Scientist: How does a nanobody grip a surface where nonpolar side chains mingle with polar groups and exposed loop backbone? It has to cover the greasy parts while offering hydrogen bonds to the rest. This site belongs to an HTH gntR-type domain-containing protein from Enterobacteriaceae.

The target sequence is: MGHKPLYRQIADRIREQITCGELKPGDALPTESALQTEFGVSRVTVRQALRQLVEQQILESIQGSGTYVKEERVNYDYFSVNQF

The starting nanobody is: QVQLVESGGGSVQAGGSLRLSCAASGQTSSIKKVGWFRQAPGKEREGVAALLIALGTTYYADSVKGRFTVSLDNAKNTVYLQMNSLKPEDTALYYCAAGTLIDDPFDDPEGYAYWGQGTQVTVSA

This is the structural model for those sequences.
């Protein structure tokens, strides 16, 4: 009883997959339907989990295309400075 | 079609331990959670513990927290309930249950589609 909400548990699992390298920057996540089947949850729960990760800048939602692991930002200043 | 068969029940003195097993067969890939319920004579069936298979999350009733542990052996399609520090009030018929959706509370029998026949646990003072 006192466990965090199901959508947070799912979000945390996805975050772990990114941290451990199972999902890499730029990778597409499974569809919402596939995530529902994988976890055995309602669409509302999946959408809440994904929304949390998008708000946290971990995922990026591209309308009409899907949800992706957010690309690491290429720092223009890093490239310029390091080149001398 | 999923079949569940419990085993491991028996009689033990208070303070003792038992391990219940729930062997699943059939279309087990559809199972997303497994729960343990118990029913004492004249009482309502109550949820004891549950495990969410994909997430690995475990839930316990307050009355058993710290004494009971649920675990899964995927290779054997078997879920265990380790019961330690048993008390006479743990005496009941214990059921294994399996669900295909996990949105319902862990202790809600309506969230479980498949049920075993039960195994008796008796704890004497």
């Amino acid at each position: 009883m006192g466990h965090k909400p199901l959508y947070r548990q799912i979000a945390d699992r996805i975050r772990e997959q990114i941290t451990c390298g199972e999902l890499k920057p730029g990778d597409a996540l499974p569809t919402e339907s596939a995530l529902q089947t994988e976890f055995g949850v309602s669409r509302v729960t999946v959408r809440q989990a994904l929304r949390q990760l998008v708000e946290q800048q971990i995922l990026e939602s591209i309308q009409g295309s899907g949800t992706y692991v957010k690309e690491e930002r290429v720092n223009y200043d890093y490239f310029s400075v390091n080149q001398f | 079609q999923v079949q569940l068969v419990e085993s491991g029940g028996g009689s033990v003195q208070a303070g003792g331990s038992l391990r219940l097993s729930c062997a699943a067969s059939g279309q087990t890939s559809s199972i997303k959670k497994v729960g343990w319920f118990r029913q004492a004579p004249g009482k309502e069936r109550e949820g004891v513990a549950a495990l969410l298979i994909a997430l690995g999350t475990t839930y316990y009733a307050d009355s058993v927290k710290g004494r009971f542990t649920v675990s899964l052996d995927n290779a054997k399609n078997t879920v265990y309930l380790q019961m330690n520090s048993l008390k006479p009030e743990d005496t009941a018929l214990y059921y294994c249950a399996a669900g295909t959706l996990i949105d319902d509370p862990f202790d809600d029998p309506e969230g479980y589609a498949y049920w075993g026949q039960g195994t008796q646990v008796t704890v004497s003072a």

Colleague: The structures are computed, and every outcome comes from comparing modelled interfaces, with nothing measured. Numbering runs sequentially along each chain, without an antibody scheme. The binder's CDR1 meets target T37 and G40, its CDR2 lies against H3, Q9, I10, R13 and F39, and its CDR3 reaches M1, L6, T45 and the G40 to S42 loop.

Scientist: The first round tries L55Y. In CDR2, L55 rests against target Q9, I10 and F39, and its backbone hydrogen-bonds to R13. What happens?

Colleague: It comes out far behind the start in the prediction, with no reliable placement on the target. The tyrosine ring may be too bulky for the space leucine fills.

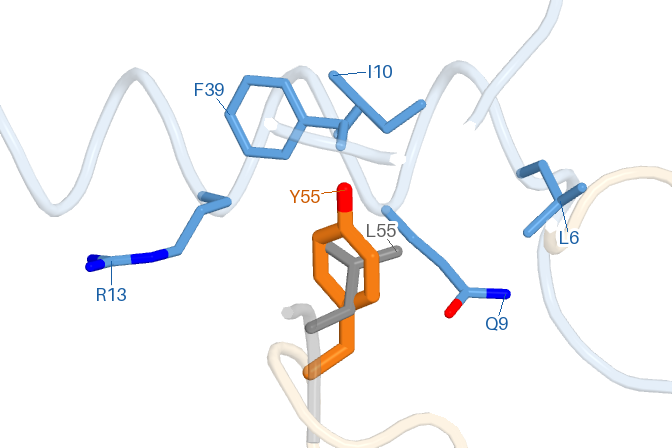
Binder edit L55Y beside target Q9, I10, R13 and F39, with the old side chain gray, the new one orange and target residues blue. Each close-up shows one of several predicted models, with close polar atoms joined by dashes; some don't hold up in repeat predictions, and the text doesn't count them.

Scientist: And F106P, replacing the CDR3 phenylalanine that leans on target M1?

Colleague: That is predicted to bind more tightly and becomes the current lead. Proline makes no consistent contact here, and the backbones of binder A54 and L55 lose their hydrogen bonds to target R13, so contacts don't explain the gain. Proline might stiffen CDR3 in a useful shape.

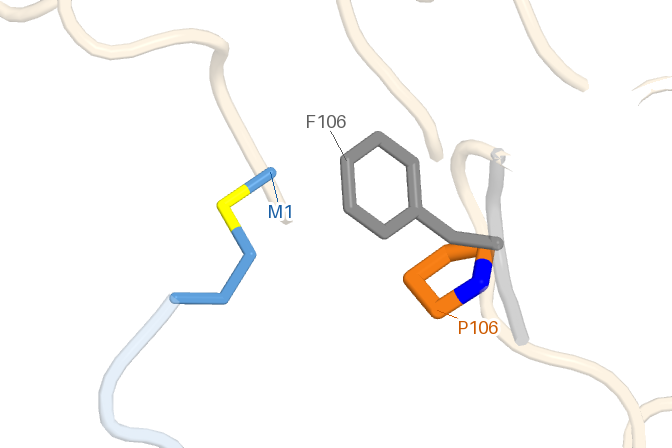
F106P near target M1.

Scientist: Next is K32P+L52D+L55F. K32 in CDR1 bonds to the target's T37 backbone and touches G40. L52 in CDR2 grazes target L6 and Q9, and L55 contacts Q9, I10, R13 and F39.

Colleague: Predicted binding is much weaker, and the model finds no dependable arrangement. Losing lysine's hydrogen bond, adding a charge beside target L6 or crowding position 55 could each contribute.

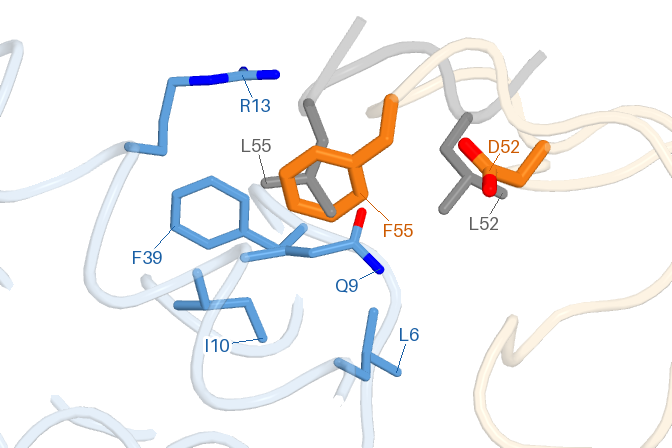
L55F and L52D with target L6, Q9, I10, R13 and F39.

Scientist: What about L55N alone, in that same spot by target I10 and F39?

Colleague: It falls far behind the current lead in the prediction, and its docking is uncertain. Asparagine is close to leucine in size but polar, which suggests this patch needs nonpolar contact as well as a good fit.

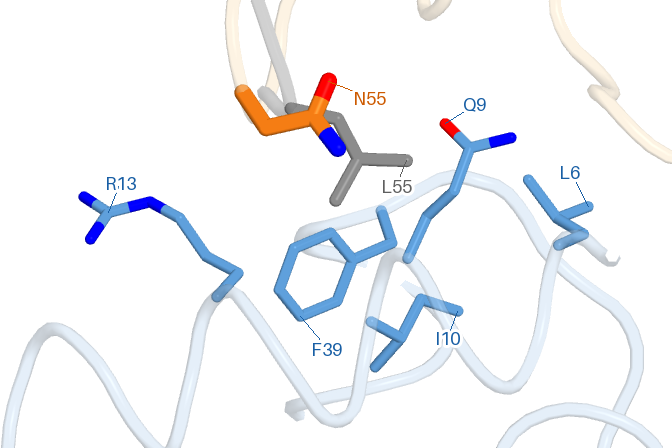
L55N, laid onto the earlier pose, by target Q9, I10, R13 and F39.

Scientist: L52V shortens the residue that only brushes target L6 and Q9. How does it fare?

Colleague: It is predicted to bind far more weakly. Valine has no lasting target contact. Binder T57 also loses its hydrogen bond to target Q9, T58 its backbone bond to H3, and Y59 its packing on H3. Perhaps L52 supports the stretch of CDR2 that makes those contacts.

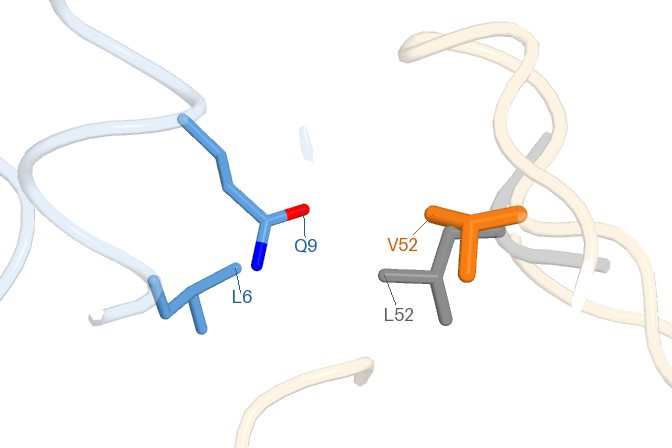
L52V next to target L6 and Q9.

Scientist: Now T57G+I102V+D103G. T57 hydrogen-bonds to target Q9. In CDR3, I102 touches target L6 and V41 and pairs backbone to backbone with G40, while D103 touches V41 and bonds to S42 and T45.

Colleague: The prediction puts it far behind, without a trustworthy complex. The glycines remove hydrogen-bonding side chains and may loosen both loops, while valine offers less nonpolar surface. Their effects can't be separated.

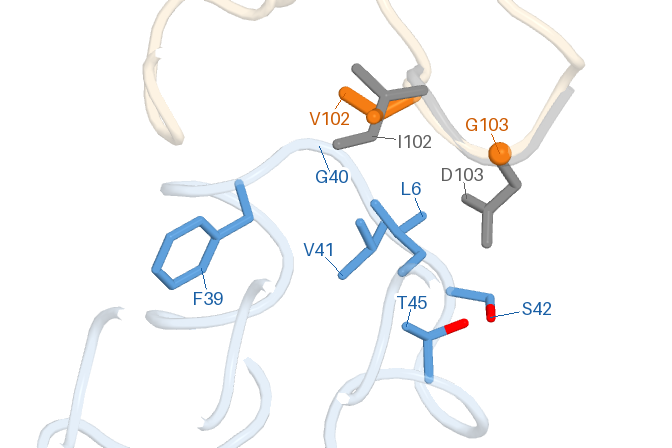
D103G and I102V, laid onto the earlier pose, by target L6, G40, V41, S42 and T45.

Scientist: And I102P by itself, at the residue that covers target L6 and V41 and pairs with G40?

Colleague: Much weaker binding is predicted, and no clear binding mode emerges. Proline lacks a backbone NH and restricts the chain's geometry, either of which could disrupt the pairing with G40.

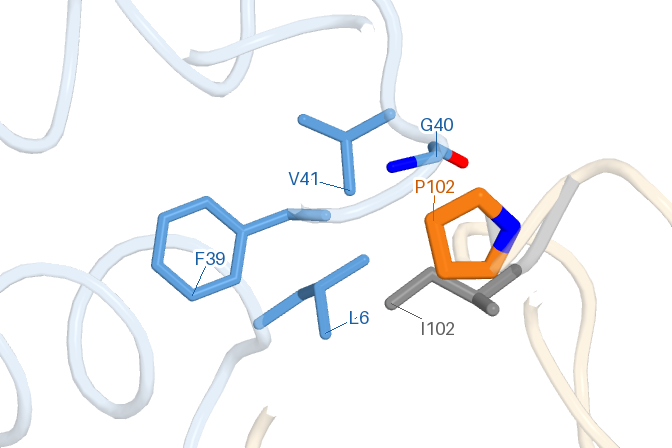
I102P, laid onto the earlier pose, by target L6, F39, G40 and V41.

Scientist: Its neighbour L101 lies against target G40. What does L101Q do?

Colleague: It comes out ahead in the prediction and joins F106P in the current lead. Glutamine touches the same G40, so no new contact accounts for this. A polar side chain may be more comfortable beside exposed loop backbone.

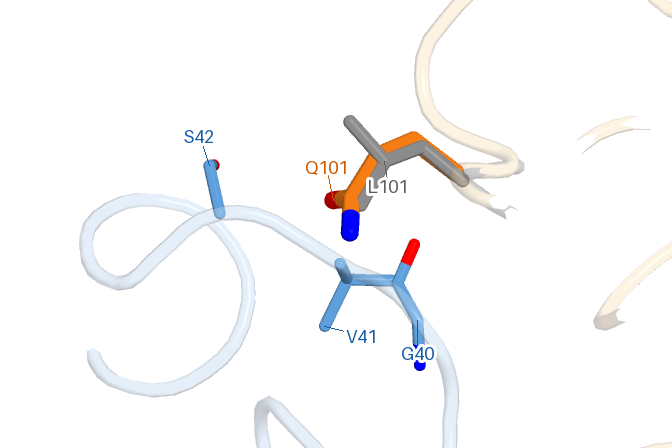
L101Q alongside target G40, V41 and S42.

Scientist: Then A54V in CDR2. In the current lead, A54 touches target F39, and its backbone bond to R13 is present again.

Colleague: Predicted binding is about the same, so the edit isn't kept. Valine retains those contacts and reaches target E38, and binder K32 gains a hydrogen bond to the E38 backbone. There seems to be room for valine, but extra contacts need not bring an advantage.

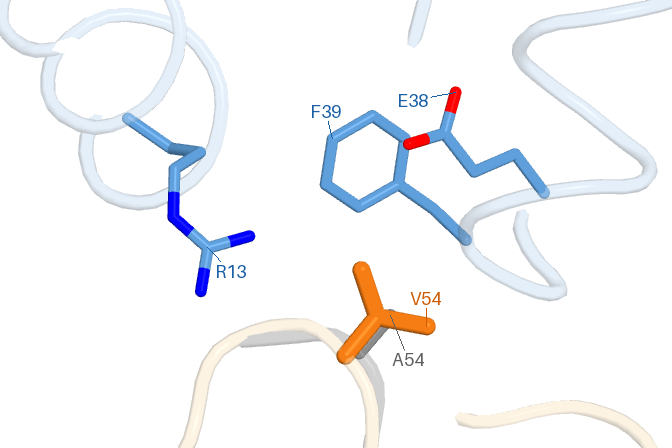
A54V by target R13, E38 and F39.

Scientist: What about A54V+D107F+E110A? A54 sits by target R13 and F39 as before, and neither acidic CDR3 residue holds a regular target contact.

Colleague: This one is predicted to bind more tightly, and all three edits enter the current lead. V54 and K32 again reach target E38, F107 settles on M1, and A110 stays clear of the target. Since A54V alone changes little, the gain probably involves the CDR3 edits, through covering methionine or shedding negative charge, but neither is isolated.

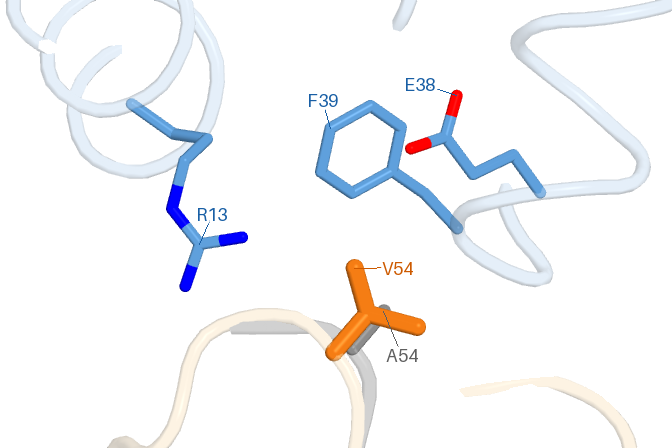
A54V, from the combined edit, with target R13, E38 and F39.

Scientist: Next, D103A. The aspartate contacts target V41 and S42, hydrogen-bonding to the S42 backbone and to the S42 and T45 side chains.

Colleague: It lands far behind in the prediction. Alanine keeps no stable contact, and binder K32 loses its bond to target E38. A carboxylate can accept hydrogen bonds from hydroxyls and backbone NH, which a methyl cannot, so D103 probably anchors CDR3.

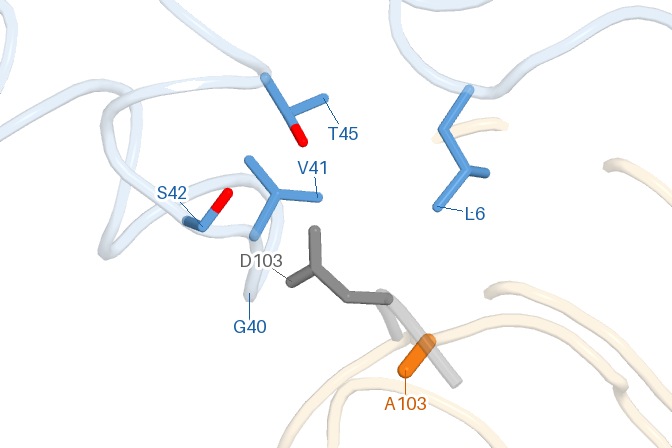
D103A near target V41, S42 and T45.

Scientist: How about Y59E? This CDR2 tyrosine lies on target M1 and H3 and hydrogen-bonds to Q9.

Colleague: Binding is predicted to be far weaker. Glutamate only skims target M1 and G2. Binder D103 gains contact with L6, but K32 slips off F39 and G40, and V54 loses its bond to R13. Without tyrosine's broad ring and hydroxyl, the binder seems to sit differently.

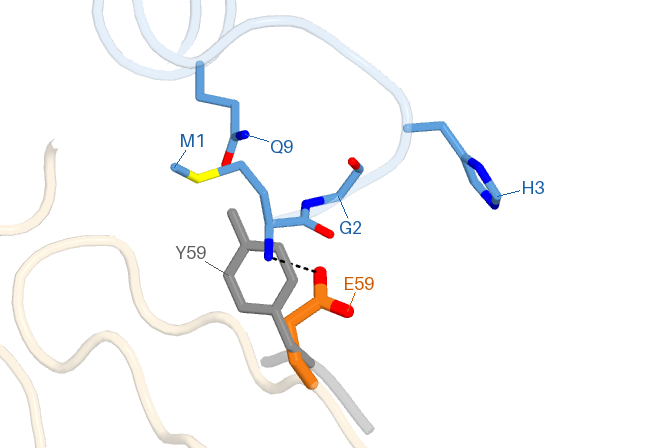
Y59E with target M1, G2, H3 and Q9.

Scientist: And Q101T, where glutamine rests on target G40?

Colleague: The prediction is roughly level, and the current lead keeps Q101. Threonine hardly reaches G40, which suggests that close packing matters little here. Like glutamine, it is polar.

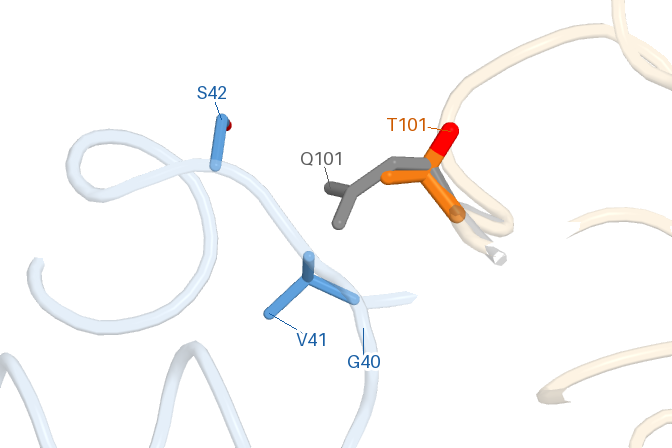
Q101T alongside target G40, V41 and S42.

Scientist: Now K32T+L55R+G56R. K32 bonds to the target's T37 and E38 backbone and touches F39 and G40. L55 contacts Q9, I10, R13 and F39, while G56 has no regular partner.

Colleague: It comes out far behind in the prediction, with no convincing placement. Threonine may be too short to replace lysine, and the arginines bring bulk and positive charge near target R13. No single edit can be blamed.

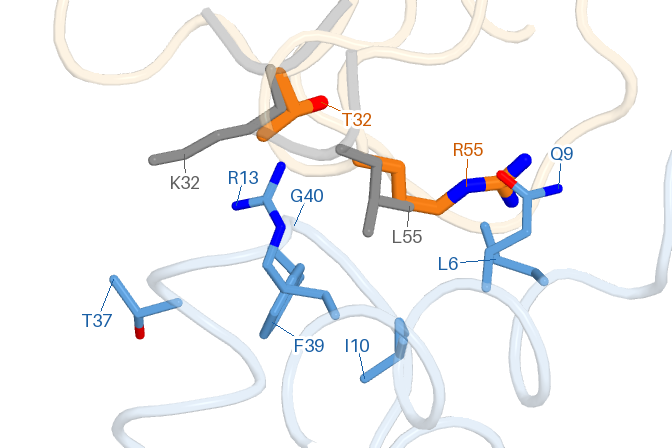
L55R and K32T, laid onto the earlier pose, by target I10, R13, T37, F39 and G40.

Scientist: What of Y59F+Q101V+F107I? Y59 covers target M1 and H3 and bonds to Q9, Q101 touches G40, and F107 lies on M1.

Colleague: The set is predicted to bind much more weakly. F59 keeps only target H3, V101 scarcely meets G40, I107 has no consistent contact, and V54 leaves E38. The missing hydroxyl and the uncovered M1 are plausible causes, though the edits come together.

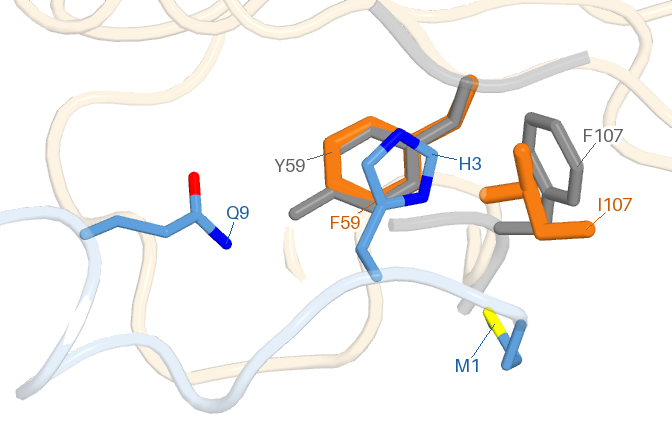
Y59F and F107I near target M1, H3 and Q9.

Scientist: Then V54I+L55K+F107I. V54 touches target E38 and F39 and bonds to R13 through its backbone, L55 sits among Q9, I10, R13 and F39, and F107 meets M1.

Colleague: It trails far behind in the prediction, and the model can't dock it with confidence. Lysine beside target I10, F39 and the positive R13 is a likely liability, but the isoleucines may contribute too.

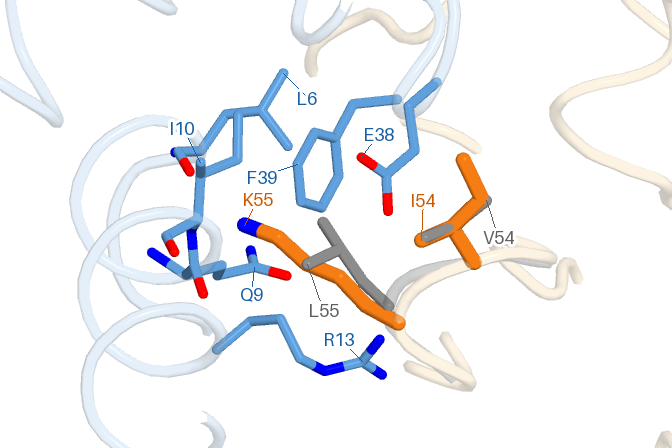
L55K and V54I, laid onto the earlier pose, by target I10, R13, E38 and F39.

Scientist: What does L55W do in place of the leucine against target Q9, I10, R13 and F39?

Colleague: Far weaker binding is predicted, with the complex left unresolved. Tryptophan is largely nonpolar, so its failure, like tyrosine's, points to a limit on size or shape.

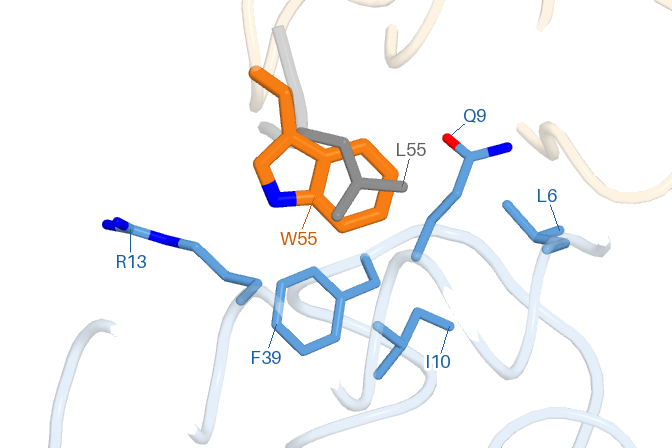
L55W by target L6, Q9, I10, R13 and F39.

Scientist: And L55V+Y59L+I102L? L55 occupies that same patch, Y59 contacts target M1, H3 and Q9, and I102 touches L6 and V41 while pairing with G40.

Colleague: It comes out far behind in the prediction. V55 keeps target Q9, I10 and F39 but misses R13, L59 has no lasting contact, and L102 preserves isoleucine's contacts. Binder K32 also leaves G40, and V54 loses E38 and its R13 bond. That points toward the CDR2 edits, without isolating either.

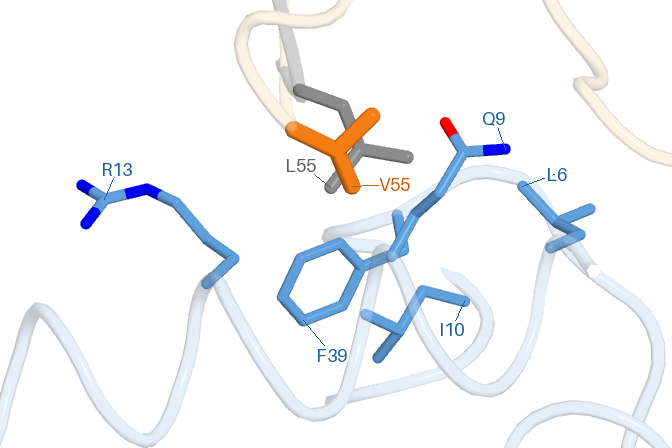
L55V by target L6, Q9, I10, R13 and F39.

Scientist: So which design is best overall?

Colleague: The one carrying A54V+L101Q+F106P+D107F+E110A. It comes out far ahead of the start in the prediction, with a confidently modelled interface in which both P106 and F107 touch target M1.

Its sequence is: QVQLVESGGGSVQAGGSLRLSCAASGQTSSIKKVGWFRQAPGKEREGVAALLIVLGTTYYADSVKGRFTVSLDNAKNTVYLQMNSLKPEDTALYYCAAGTQIDDPPFDPAGYAYWGQGTQVTVSA

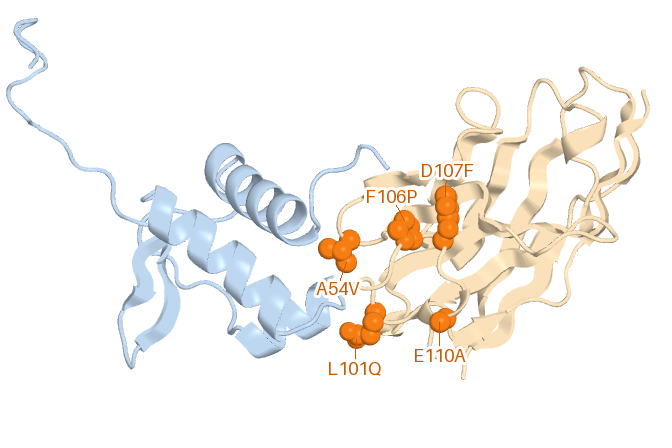
The whole final complex, with the target pale blue, the binder pale orange and side chains that differ from the start as orange spheres.

Scientist: What does this target want from a binder?

Colleague: The predictions favor leucine at binder position 55, fitted against target I10 and F39, with L52 apparently supporting CDR2. They favor tyrosine at 59 for target M1, H3 and Q9. In CDR3 they favor a nonpolar residue at 102 whose backbone can pair with target G40, and aspartate at 103 for S42 and T45. Binder K32 and T57 supply further hydrogen bonds, though neither is changed alone.

The modelled gains lie around that core: a polar residue at 101, proline at 106, and the combination of V54, F107 and A110. The predictions argue against large rings or polar side chains at 55, shortening L52, glutamate at 59, proline at 102 and removing the carboxylate at 103.